Recognition of a helical face on a Fic family protein

A tryptophan near the start of the chain is the most distinctive residue of this site on a Fic family protein from Bacteroidota. It lies in a long helical stretch where leucines, a phenylalanine and an isoleucine mingle with small polar and charged residues.

The target sequence is MLQWLKYFLTGIAQTSEEASMTLSKILELKNNLEKQIQTGWGRRANTALILLDYLFRNPVVHIKKIEEVSGLSFKTANNLASDFEKAGILKEMTGQSRNRIFVFETYVNLFK

The starting binder, a three-helix miniprotein of 66 residues, is QDLKELKKYKSLAETAESLLRALDRSDDPEKIARRVFRAYRSAKDKGLSPFQVHVVVLKAAERALQ

Computed backbone of the complex, before any changes:
Amino acid sequence: MLQWLKYFLTGIAQTSEEASMTLSKILELKNNLEKQIQTGWGRRANTALILLDYLFRNPVVHIKKIEEVSGLSFKTANNLASDFEKAGILKEMTGQSRNRIFVFETYVNLFK
Amino acid sequence: QDLKELKKYKSLAETAESLLRALDRSDDPEKIARRVFRAYRSAKDKGLSPFQVHVVVLKAAERALQ
Repeated sequence: MLQWLKYFLTGIAQTSEEASMTLSKILELKNNLEKQIQTGWGRRANTALILLDYLFRNPVVHIKKIEEVSGLSFKTANNLASDFEKAGILKEMTGQSRNRIFVFETYVNLFK
Repeated sequence: QDLKELKKYKSLAETAESLLRALDRSDDPEKIARRVFRAYRSAKDKGLSPFQVHVVVLKAAERALQ
């Protein structure tokens, strides 16, 4: 039983340390992006922060979902997605004019 | 809440490392391991989540090493 307990405790220590490192990186990313939006995006900041908060829970989005989450028109939601791309937050996966899909790539990459 | 979760995982990691060291210095580590294994089995039989099982194991080991 001693070897089992040693392996189990070692596994807890390793898994917990990995989770802690990932959470620390997520918190740093979140704080940096929130500060960037709050200081640099003017009157768009509140709507952008709503979308950002959603992206930490659901890092892959379509334009329609951006409309729903932000309460914006299609045109304005497209502009917001473009702003997020220019800031390096979202990356378009499809490259198409219809069914545009965006990924919060820097966040997803924290789990690789 | 995220900061609270971060501190929780750091605490779990530190506790597990401390218990590993304490186990190496204990008089009867095999007896401790059997006591902790019974707590582990009970938690698994109750259907506790993997995280809850980790907490049960750490607390059982702490108690057995006191």

All structures and binding effects here are computed estimates that only experiment could confirm. Each mutant is compared with the parent, the best design up to that point, and every swap is made in the binder.

The first mutant pairs Y9I with V36I. Tyr9, on binder helix 1, lies across target Ser16, Ala19, Ser20 and Leu23, while Val36, on helix 2, meets target Trp4 and Leu5. What the pair does is sharply reduce predicted binding, and no reliable bound structure emerges. Isoleucine may be too short to replace the tyrosine ring, or too large for the valine's space.

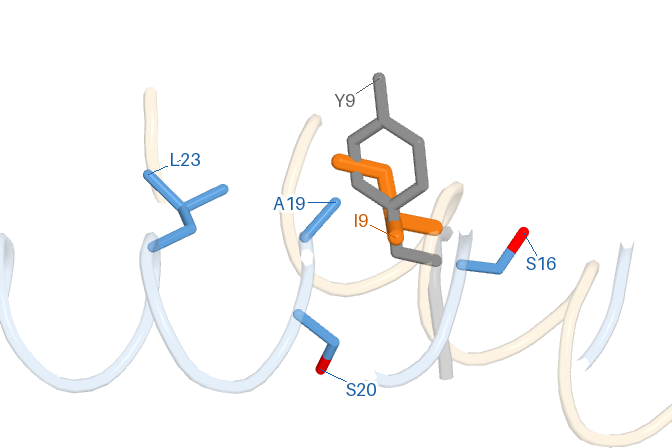
Y9I beside target Ser16, Ala19, Ser20 and Leu23, with the old side chain gray, the new one orange and target residues blue. In every panel, a dashed line is a polar contact in that particular model; some don't hold up in repeat predictions, and the text doesn't count them.

The next mutant carries D2R and A13V on helix 1, where Asp2 touches target Leu27 and Ala13 touches target Ser16 and Glu17. The computed verdict is stabilizing for binding, and this mutant becomes the parent. Arg2 keeps Leu27, adds Ile26 and hydrogen bonds to target Tyr107. Val13 keeps the alanine's partners, while binder Leu20 loses target Thr10. Arginine's long stem and polar tip plausibly suit this nonpolar patch bordered by a hydroxyl, though valine may also contribute.

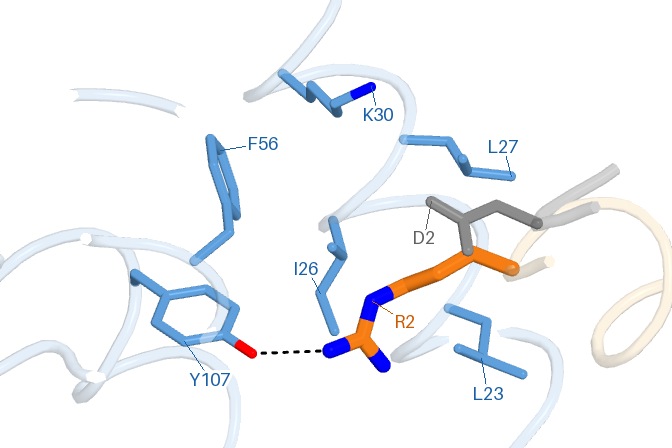
D2R with target Leu23, Ile26, Leu27 and Tyr107.

L6H, A16V and V57M follow. Binder Leu6 rests on target Ser20, Leu23 and Leu27, Ala16 on target Ile12 and Ala13, and Val57, in helix 3, on target Phe8. As a result of these swaps, much predicted affinity is lost, and the complex cannot be modelled with confidence. Histidine brings polarity to a leucine patch, and the other two swaps add bulk where room may be scarce.

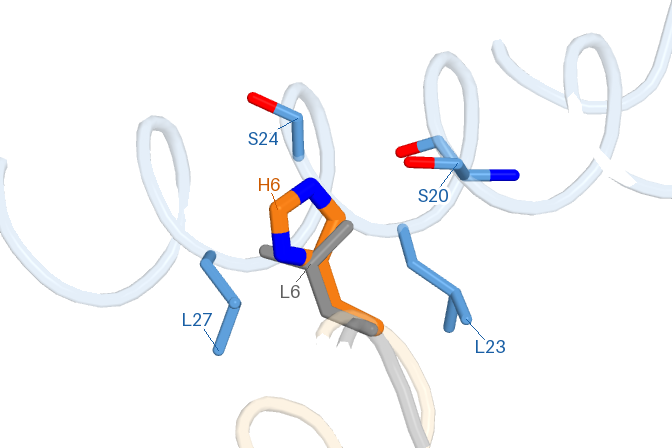
L6H with target Ser20, Leu23, Ser24 and Leu27.

Another mutant combines V13A, L19M and F37Y. Binder Val13 contacts target Ser16 and Glu17, Leu19 grazes target Leu9, and Phe37 covers target Met1 and Trp4. Their effect is to weaken predicted binding greatly. Ala13 gives up Glu17, while Met19 and Tyr37 keep the old partners. So small a change in contacts does not explain so large a loss.

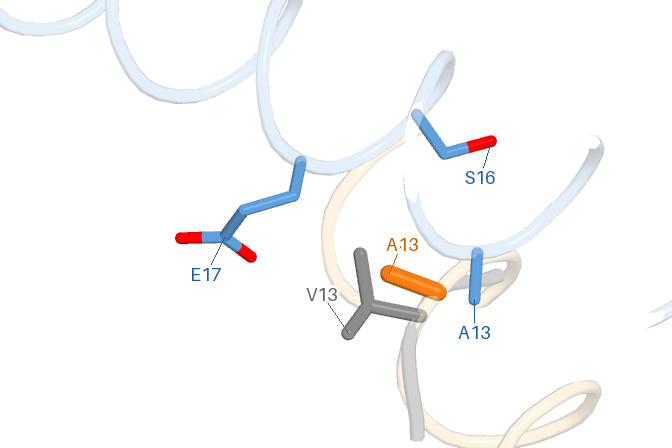
V13A with target Ala13, Ser16 and Glu17.

R34Q, V36L and L58F alter helices 2 and 3, where Arg34 lies against target Met1, Val36 against Trp4 and Leu5, and Leu58 against Ile12. The change is modelled as strongly destabilizing, with no dependable placement of the binder. Two mutants that enlarge Val36 have now fared badly, which suggests a tight space, although neither isolates that swap.

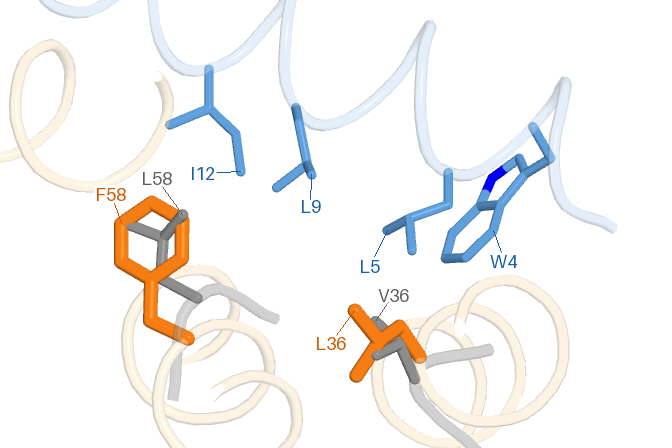
V36L and L58F laid onto the parent's pose, with target Trp4, Leu5, Leu9 and Ile12.

Next come L12F, H54F and V55E. Binder Leu12 brushes target Ser16, His54 meets target Phe8 and Ile12, and Val55 has no lasting partner. With these swaps, predicted affinity is gained, and all three pass into the new parent. Phe54 holds Phe8 and Ile12 and reaches Thr15, Phe12 lightly touches Ile12 and Ser16, and Glu55 stays clear of the target. Binder Arg2 also picks up target Leu23. A nonpolar ring probably matches this greasy patch better than histidine, but the credit belongs to the set.

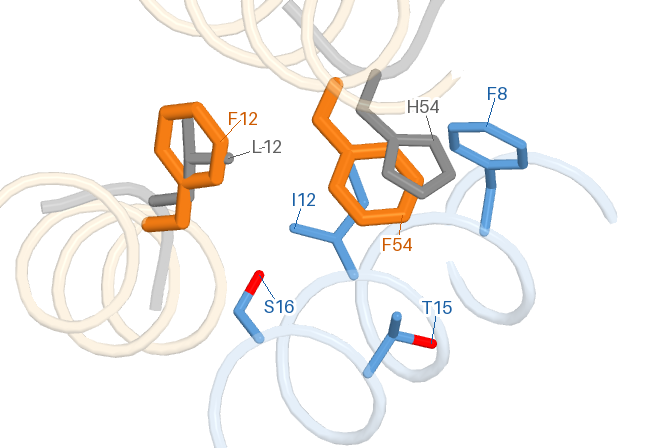
H54F and L12F with target Phe8, Ile12, Thr15 and Ser16.

V13N, L20Y and R34Y replace the binder residues that touch, respectively, target Ser16 and Glu17, Lys6 and Leu9, and Met1. What they do is cut predicted binding severely, leaving the arrangement of the two chains uncertain. Tyrosine may be too bulky at position 20, and asparagine tends to weaken a helix.

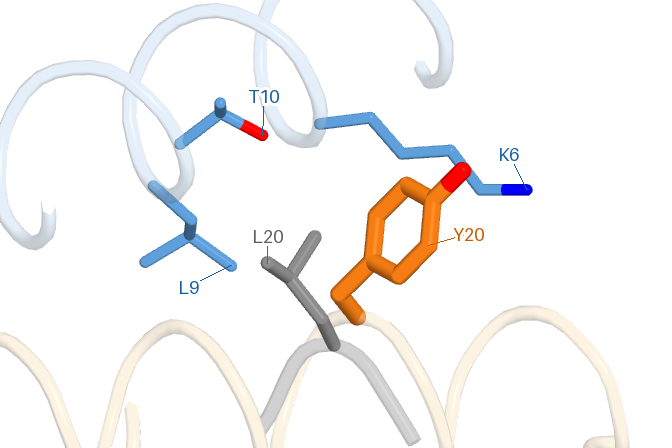
L20Y laid onto the parent's pose, with target Lys6, Leu9 and Thr10.

L3E and K8I lie at the margin of helix 1, where Leu3 only skims target Leu27 and Lys8 makes no steady contact. The computed verdict is heavily destabilizing, and no trustworthy complex is found. The parent's contacts offer little explanation, though the swaps might disturb the binder's own fold.

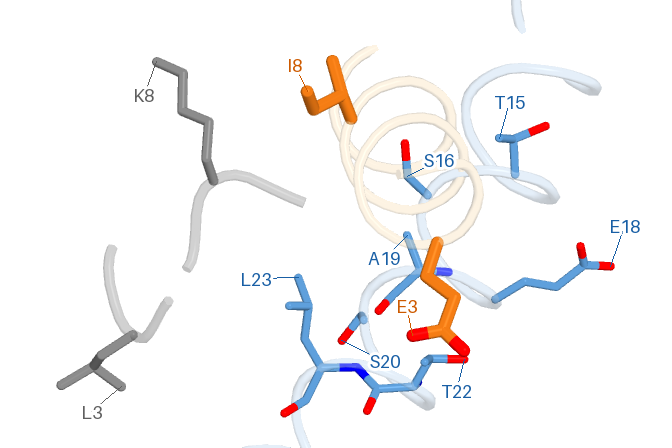
L3E and K8I laid onto the parent's pose, with target Ala19, Ser20, Thr22 and Leu23.

Y40I and L58W shrink one side chain and enlarge another. Binder Tyr40 lies against target Trp4 and Phe8, and Leu58 against target Ile12. Predicted affinity falls steeply as a result, and the model settles on no convincing pose. Isoleucine probably cannot cover two aromatic partners as tyrosine does, and tryptophan may overfill the space beside Ile12.

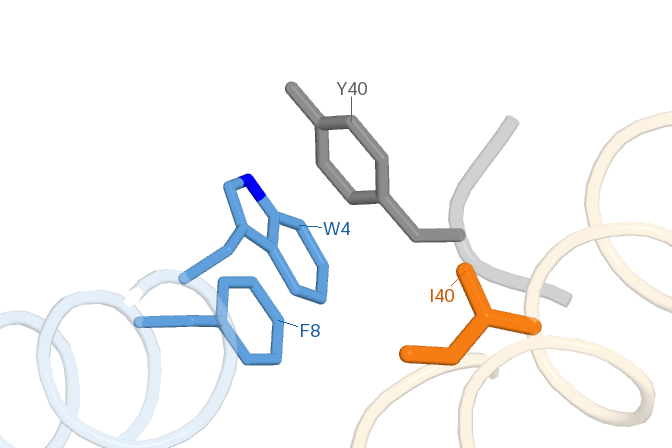
Y40I with target Trp4 and Phe8.

L23V and F37L both trim nonpolar residues. Binder Leu23 touches target Leu2 and Leu5, and Phe37 touches target Met1 and Trp4. The pair's effect is to reduce predicted binding. Val23 reaches only Leu5, Leu37 keeps both partners, and binder Phe54 loses target Phe8. The smaller side chains seem to leave this end of the interface less fully packed.

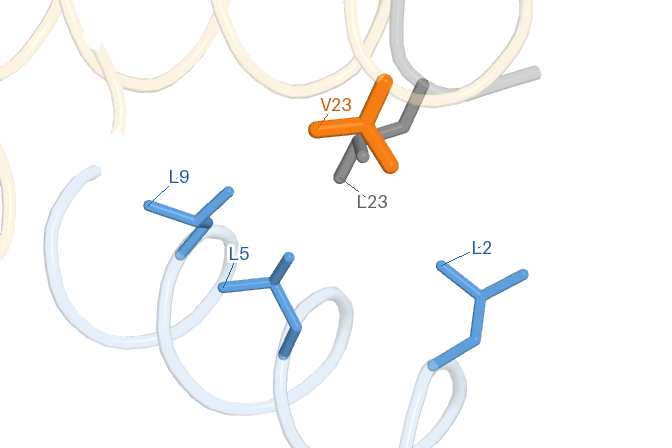
L23V with target Leu2, Leu5 and Leu9.

The following mutant carries Q1N, L6Y, P29N and I32V. Binder Gln1 has no steady partner, Leu6 rests on target Ser20, Leu23 and Leu27, Pro29 touches target Leu2, and Ile32 grazes target Leu5. The set is computed to be stabilizing and becomes the parent. Tyr6 adds Ser24 to the leucine's partners, while the other three positions contact the target as before. Binder Lys10 gains target Ser20, and binder Leu23 gains target Lys6. Tyrosine's ring and hydroxyl plausibly suit a surface of leucines and serines, though its share of the gain is unknown.

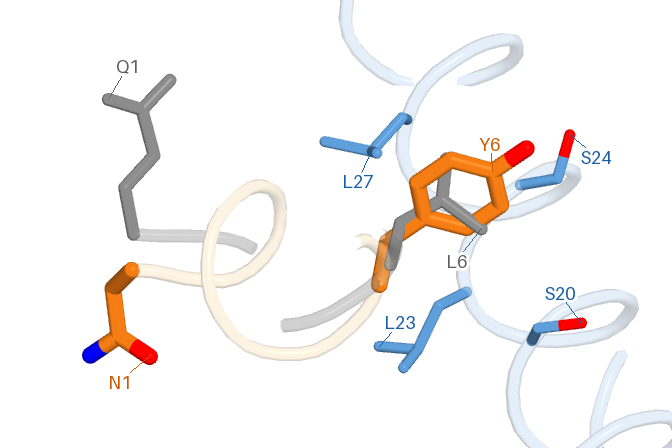
L6Y and Q1N with target Ser20, Leu23, Ser24 and Leu27.

R2Q, N29D and F37M are tried together. Binder Arg2 lies on target Leu23 and Leu27 and hydrogen bonds to Tyr107, Asn29 touches target Leu2, and Phe37 covers target Met1 and Trp4. As a result of the swaps, predicted affinity is lost. Gln2 keeps the leucines but not the hydrogen bond, probably for lack of reach. Asp29 and Met37 retain their partners, but binder Glu5 loses target Leu23 and Phe54 loses target Phe8, so the cost may be spread out.

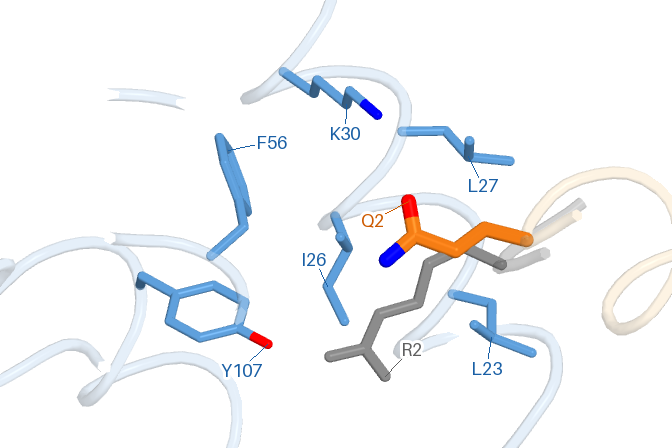
R2Q with target Leu23, Leu27 and Tyr107.

R2W, R34W and F54D change all three binder helices. Arg2 holds target Leu23, Leu27 and Tyr107, Arg34 touches Met1, and Phe54 spans Phe8, Ile12 and Thr15. What these swaps do is lower predicted binding. Trp2 spreads over Leu23, Ile26, Leu27, Lys30 and Phe56 but drops the bond to Tyr107. Trp34 keeps Met1, binder Phe12 settles against Ile12, and Asp54 retains only Ile12. The wider contact apparently cannot offset a missing hydrogen bond and a charge on a nonpolar patch.

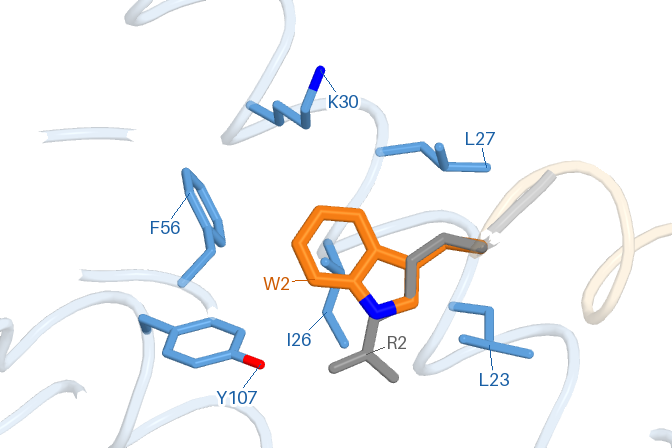
R2W with target Leu23, Ile26, Leu27, Lys30, Phe56 and Tyr107.

Y6M, K10M and N29H come next. Binder Tyr6 covers target Ser20, Leu23, Ser24 and Leu27, Lys10 forms a salt bridge with target Glu17 and touches Ser20, and Asn29 meets target Leu2. The computed verdict is destabilizing. Met6 and His29 keep the old partners, and binder Leu3 moves closer to target Leu27, but Met10 merely brushes Ser20. The lost salt bridge is the likeliest cause, since methionine has no charge to offer Glu17.

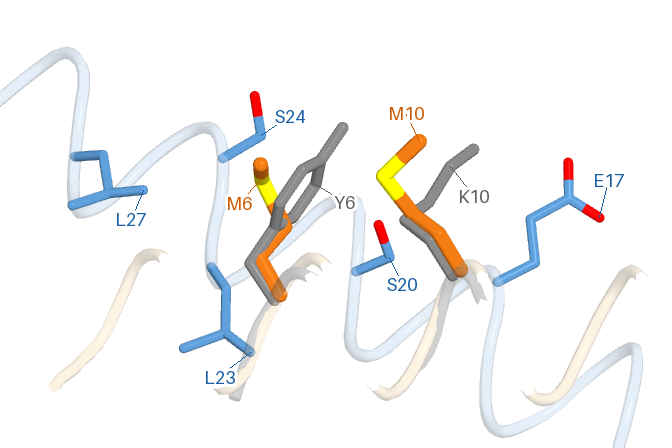
Y6M and K10M with target Glu17, Ser20, Leu23, Ser24 and Leu27.

Another mutant joins Y6L, L20T, R34Y and F54I. Binder Tyr6 covers the target from Ser20 to Leu27, Leu20 meets Lys6 and Leu9, Arg34 meets Met1, and Phe54 spans Phe8, Ile12 and Thr15. With these swaps, a great deal of predicted affinity is lost. Leu6 keeps only Ser20 and Leu23, Ile54 keeps only Ile12, and Thr20 and Tyr34 just graze Leu9 and Met1, respectively. Binder Lys10, Glu30 and Val57 also shed contacts, suggesting that the whole interface loosens.

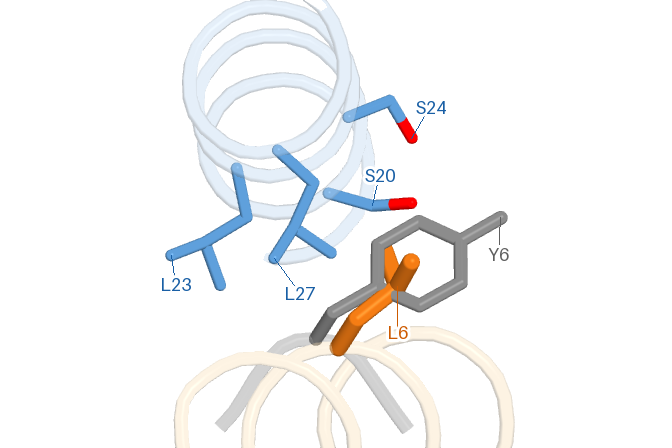
Y6L with target Ser20, Leu23, Ser24 and Leu27.

L23Q and E30S act near the target's amino terminus. Binder Leu23 lies against target Leu5 and Lys6, while Glu30 touches target Met1 and hydrogen bonds to the backbone of Met1 and Leu2. Their effect is to reduce predicted binding drastically, and no credible bound structure remains. Serine is probably too short and lacks the charge to cap the target helix, and glutamine is a poor partner for Leu5.

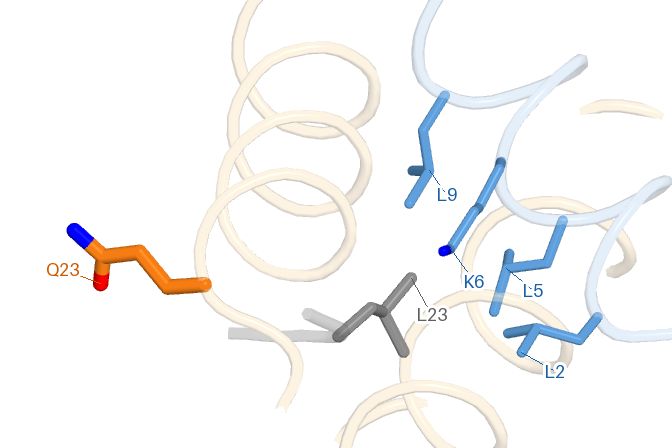
L23Q laid onto the parent's pose, with target Leu2, Leu5, Lys6 and Leu9.

R34F and L58Y put rings where binder Arg34 touches target Met1 and Leu58 touches target Ile12. The pair is modelled as strongly destabilizing, and the binder cannot be placed reliably. Phenylalanine, tryptophan and tyrosine at position 58 have each accompanied this result, which points to crowding, though other swaps were always present.

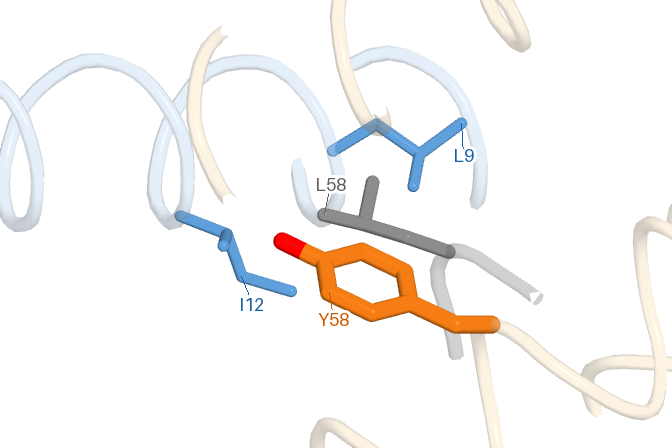
L58Y with target Leu9 and Ile12.

R2Q returns with L20M, A33V and Y40V. Binder Arg2 holds target Leu23, Leu27 and Tyr107, Leu20 meets Lys6 and Leu9, Ala33 meets Met1 and Leu5, and Tyr40 meets Trp4 and Phe8. Predicted affinity drops sharply as a result. Gln2 keeps only Leu23, Met20 trades Lys6 for Thr10, Val33 keeps its partners, and Val40 loses Trp4. Binder Val32 closes on target Leu5, but Ala16 leaves Ile12 and Glu30 lets go of Met1. Both ends of the interface appear to weaken.

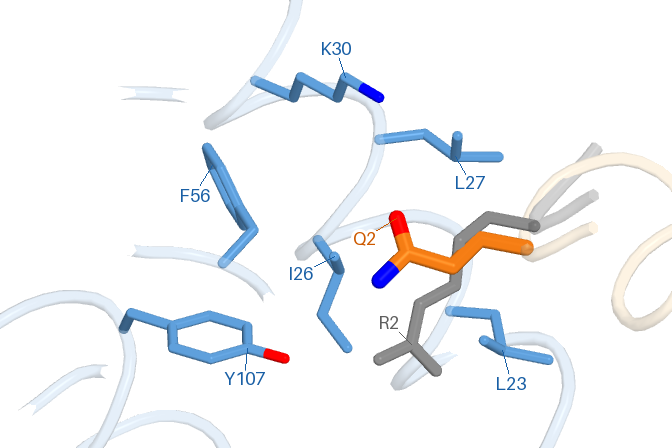
R2Q with target Leu23, Ile26, Leu27 and Tyr107.

A further mutant carries L3N, Y6H, L20A and F37Y. Binder Leu3 skims target Leu27, Tyr6 covers Ser20, Leu23, Ser24 and Leu27, Leu20 meets Lys6 and Leu9, and Phe37 covers Met1 and Trp4. What the swaps do is reduce predicted binding. Asn3 rests on Leu27, and Tyr37 keeps both partners. His6 hydrogen bonds to Ser20 but loses Ser24 and Leu27, Ala20 hardly reaches Leu9, and binder Lys10 leaves Ser20. The new bond seemingly does not repay the lost packing.

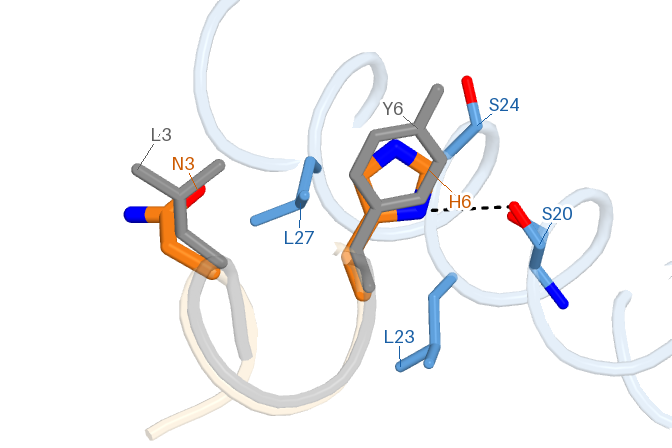
Y6H and L3N with target Ser20, Leu23, Ser24 and Leu27.

The best design is therefore the standing parent, which carries D2R and A13V, then L12F, H54F and V55E, and then Q1N, L6Y, P29N and I32V. It is predicted to bind far better than the starting design, and its interface is modelled with confidence.

Its sequence is NRLKEYKKYKSFVETAESLLRALDRSDDNEKVARRVFRAYRSAKDKGLSPFQVFEVVLKAAERALQ

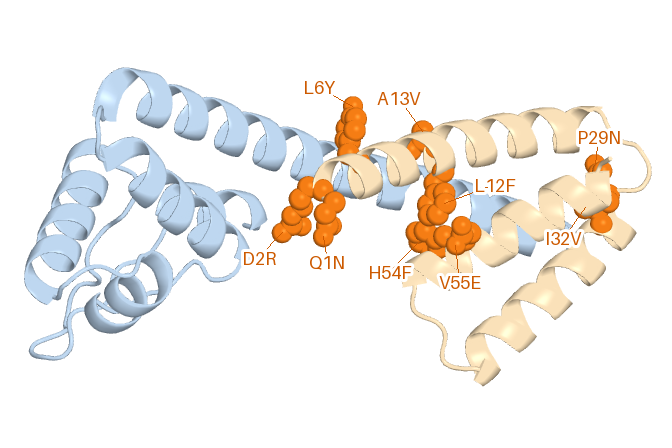
The final complex, with the target pale blue, the binder pale orange and side chains that differ from the start as orange spheres.

The predictions favor a binder that covers the target's long nonpolar stripe and secures it with a few polar bonds, although no swap was tested alone. Around target Met1, Trp4, Phe8 and Ile12, they favor aromatic rings at binder positions 37, 40 and 54, with compact nonpolar residues at 16, 33, 36 and 57. Leucines at binder positions 20, 23 and 58 suit target Leu9, Leu5 and Ile12, respectively. Farther along, binder Val13 meets target Ser16 and Glu17, and tyrosines at 6 and 9 cover the mixed surface around target Ser20 and Leu23.

The favored polar pairs are binder Arg2 with target Tyr107, Lys10 with Glu17, Asp24 with Lys6, and Glu30 with the backbone at the target's amino terminus. The predictions argue against shortening these side chains or removing their charge, against smaller or polar residues at 20, 23, 40 and 54, and against extra bulk at 36 or a ring at 58.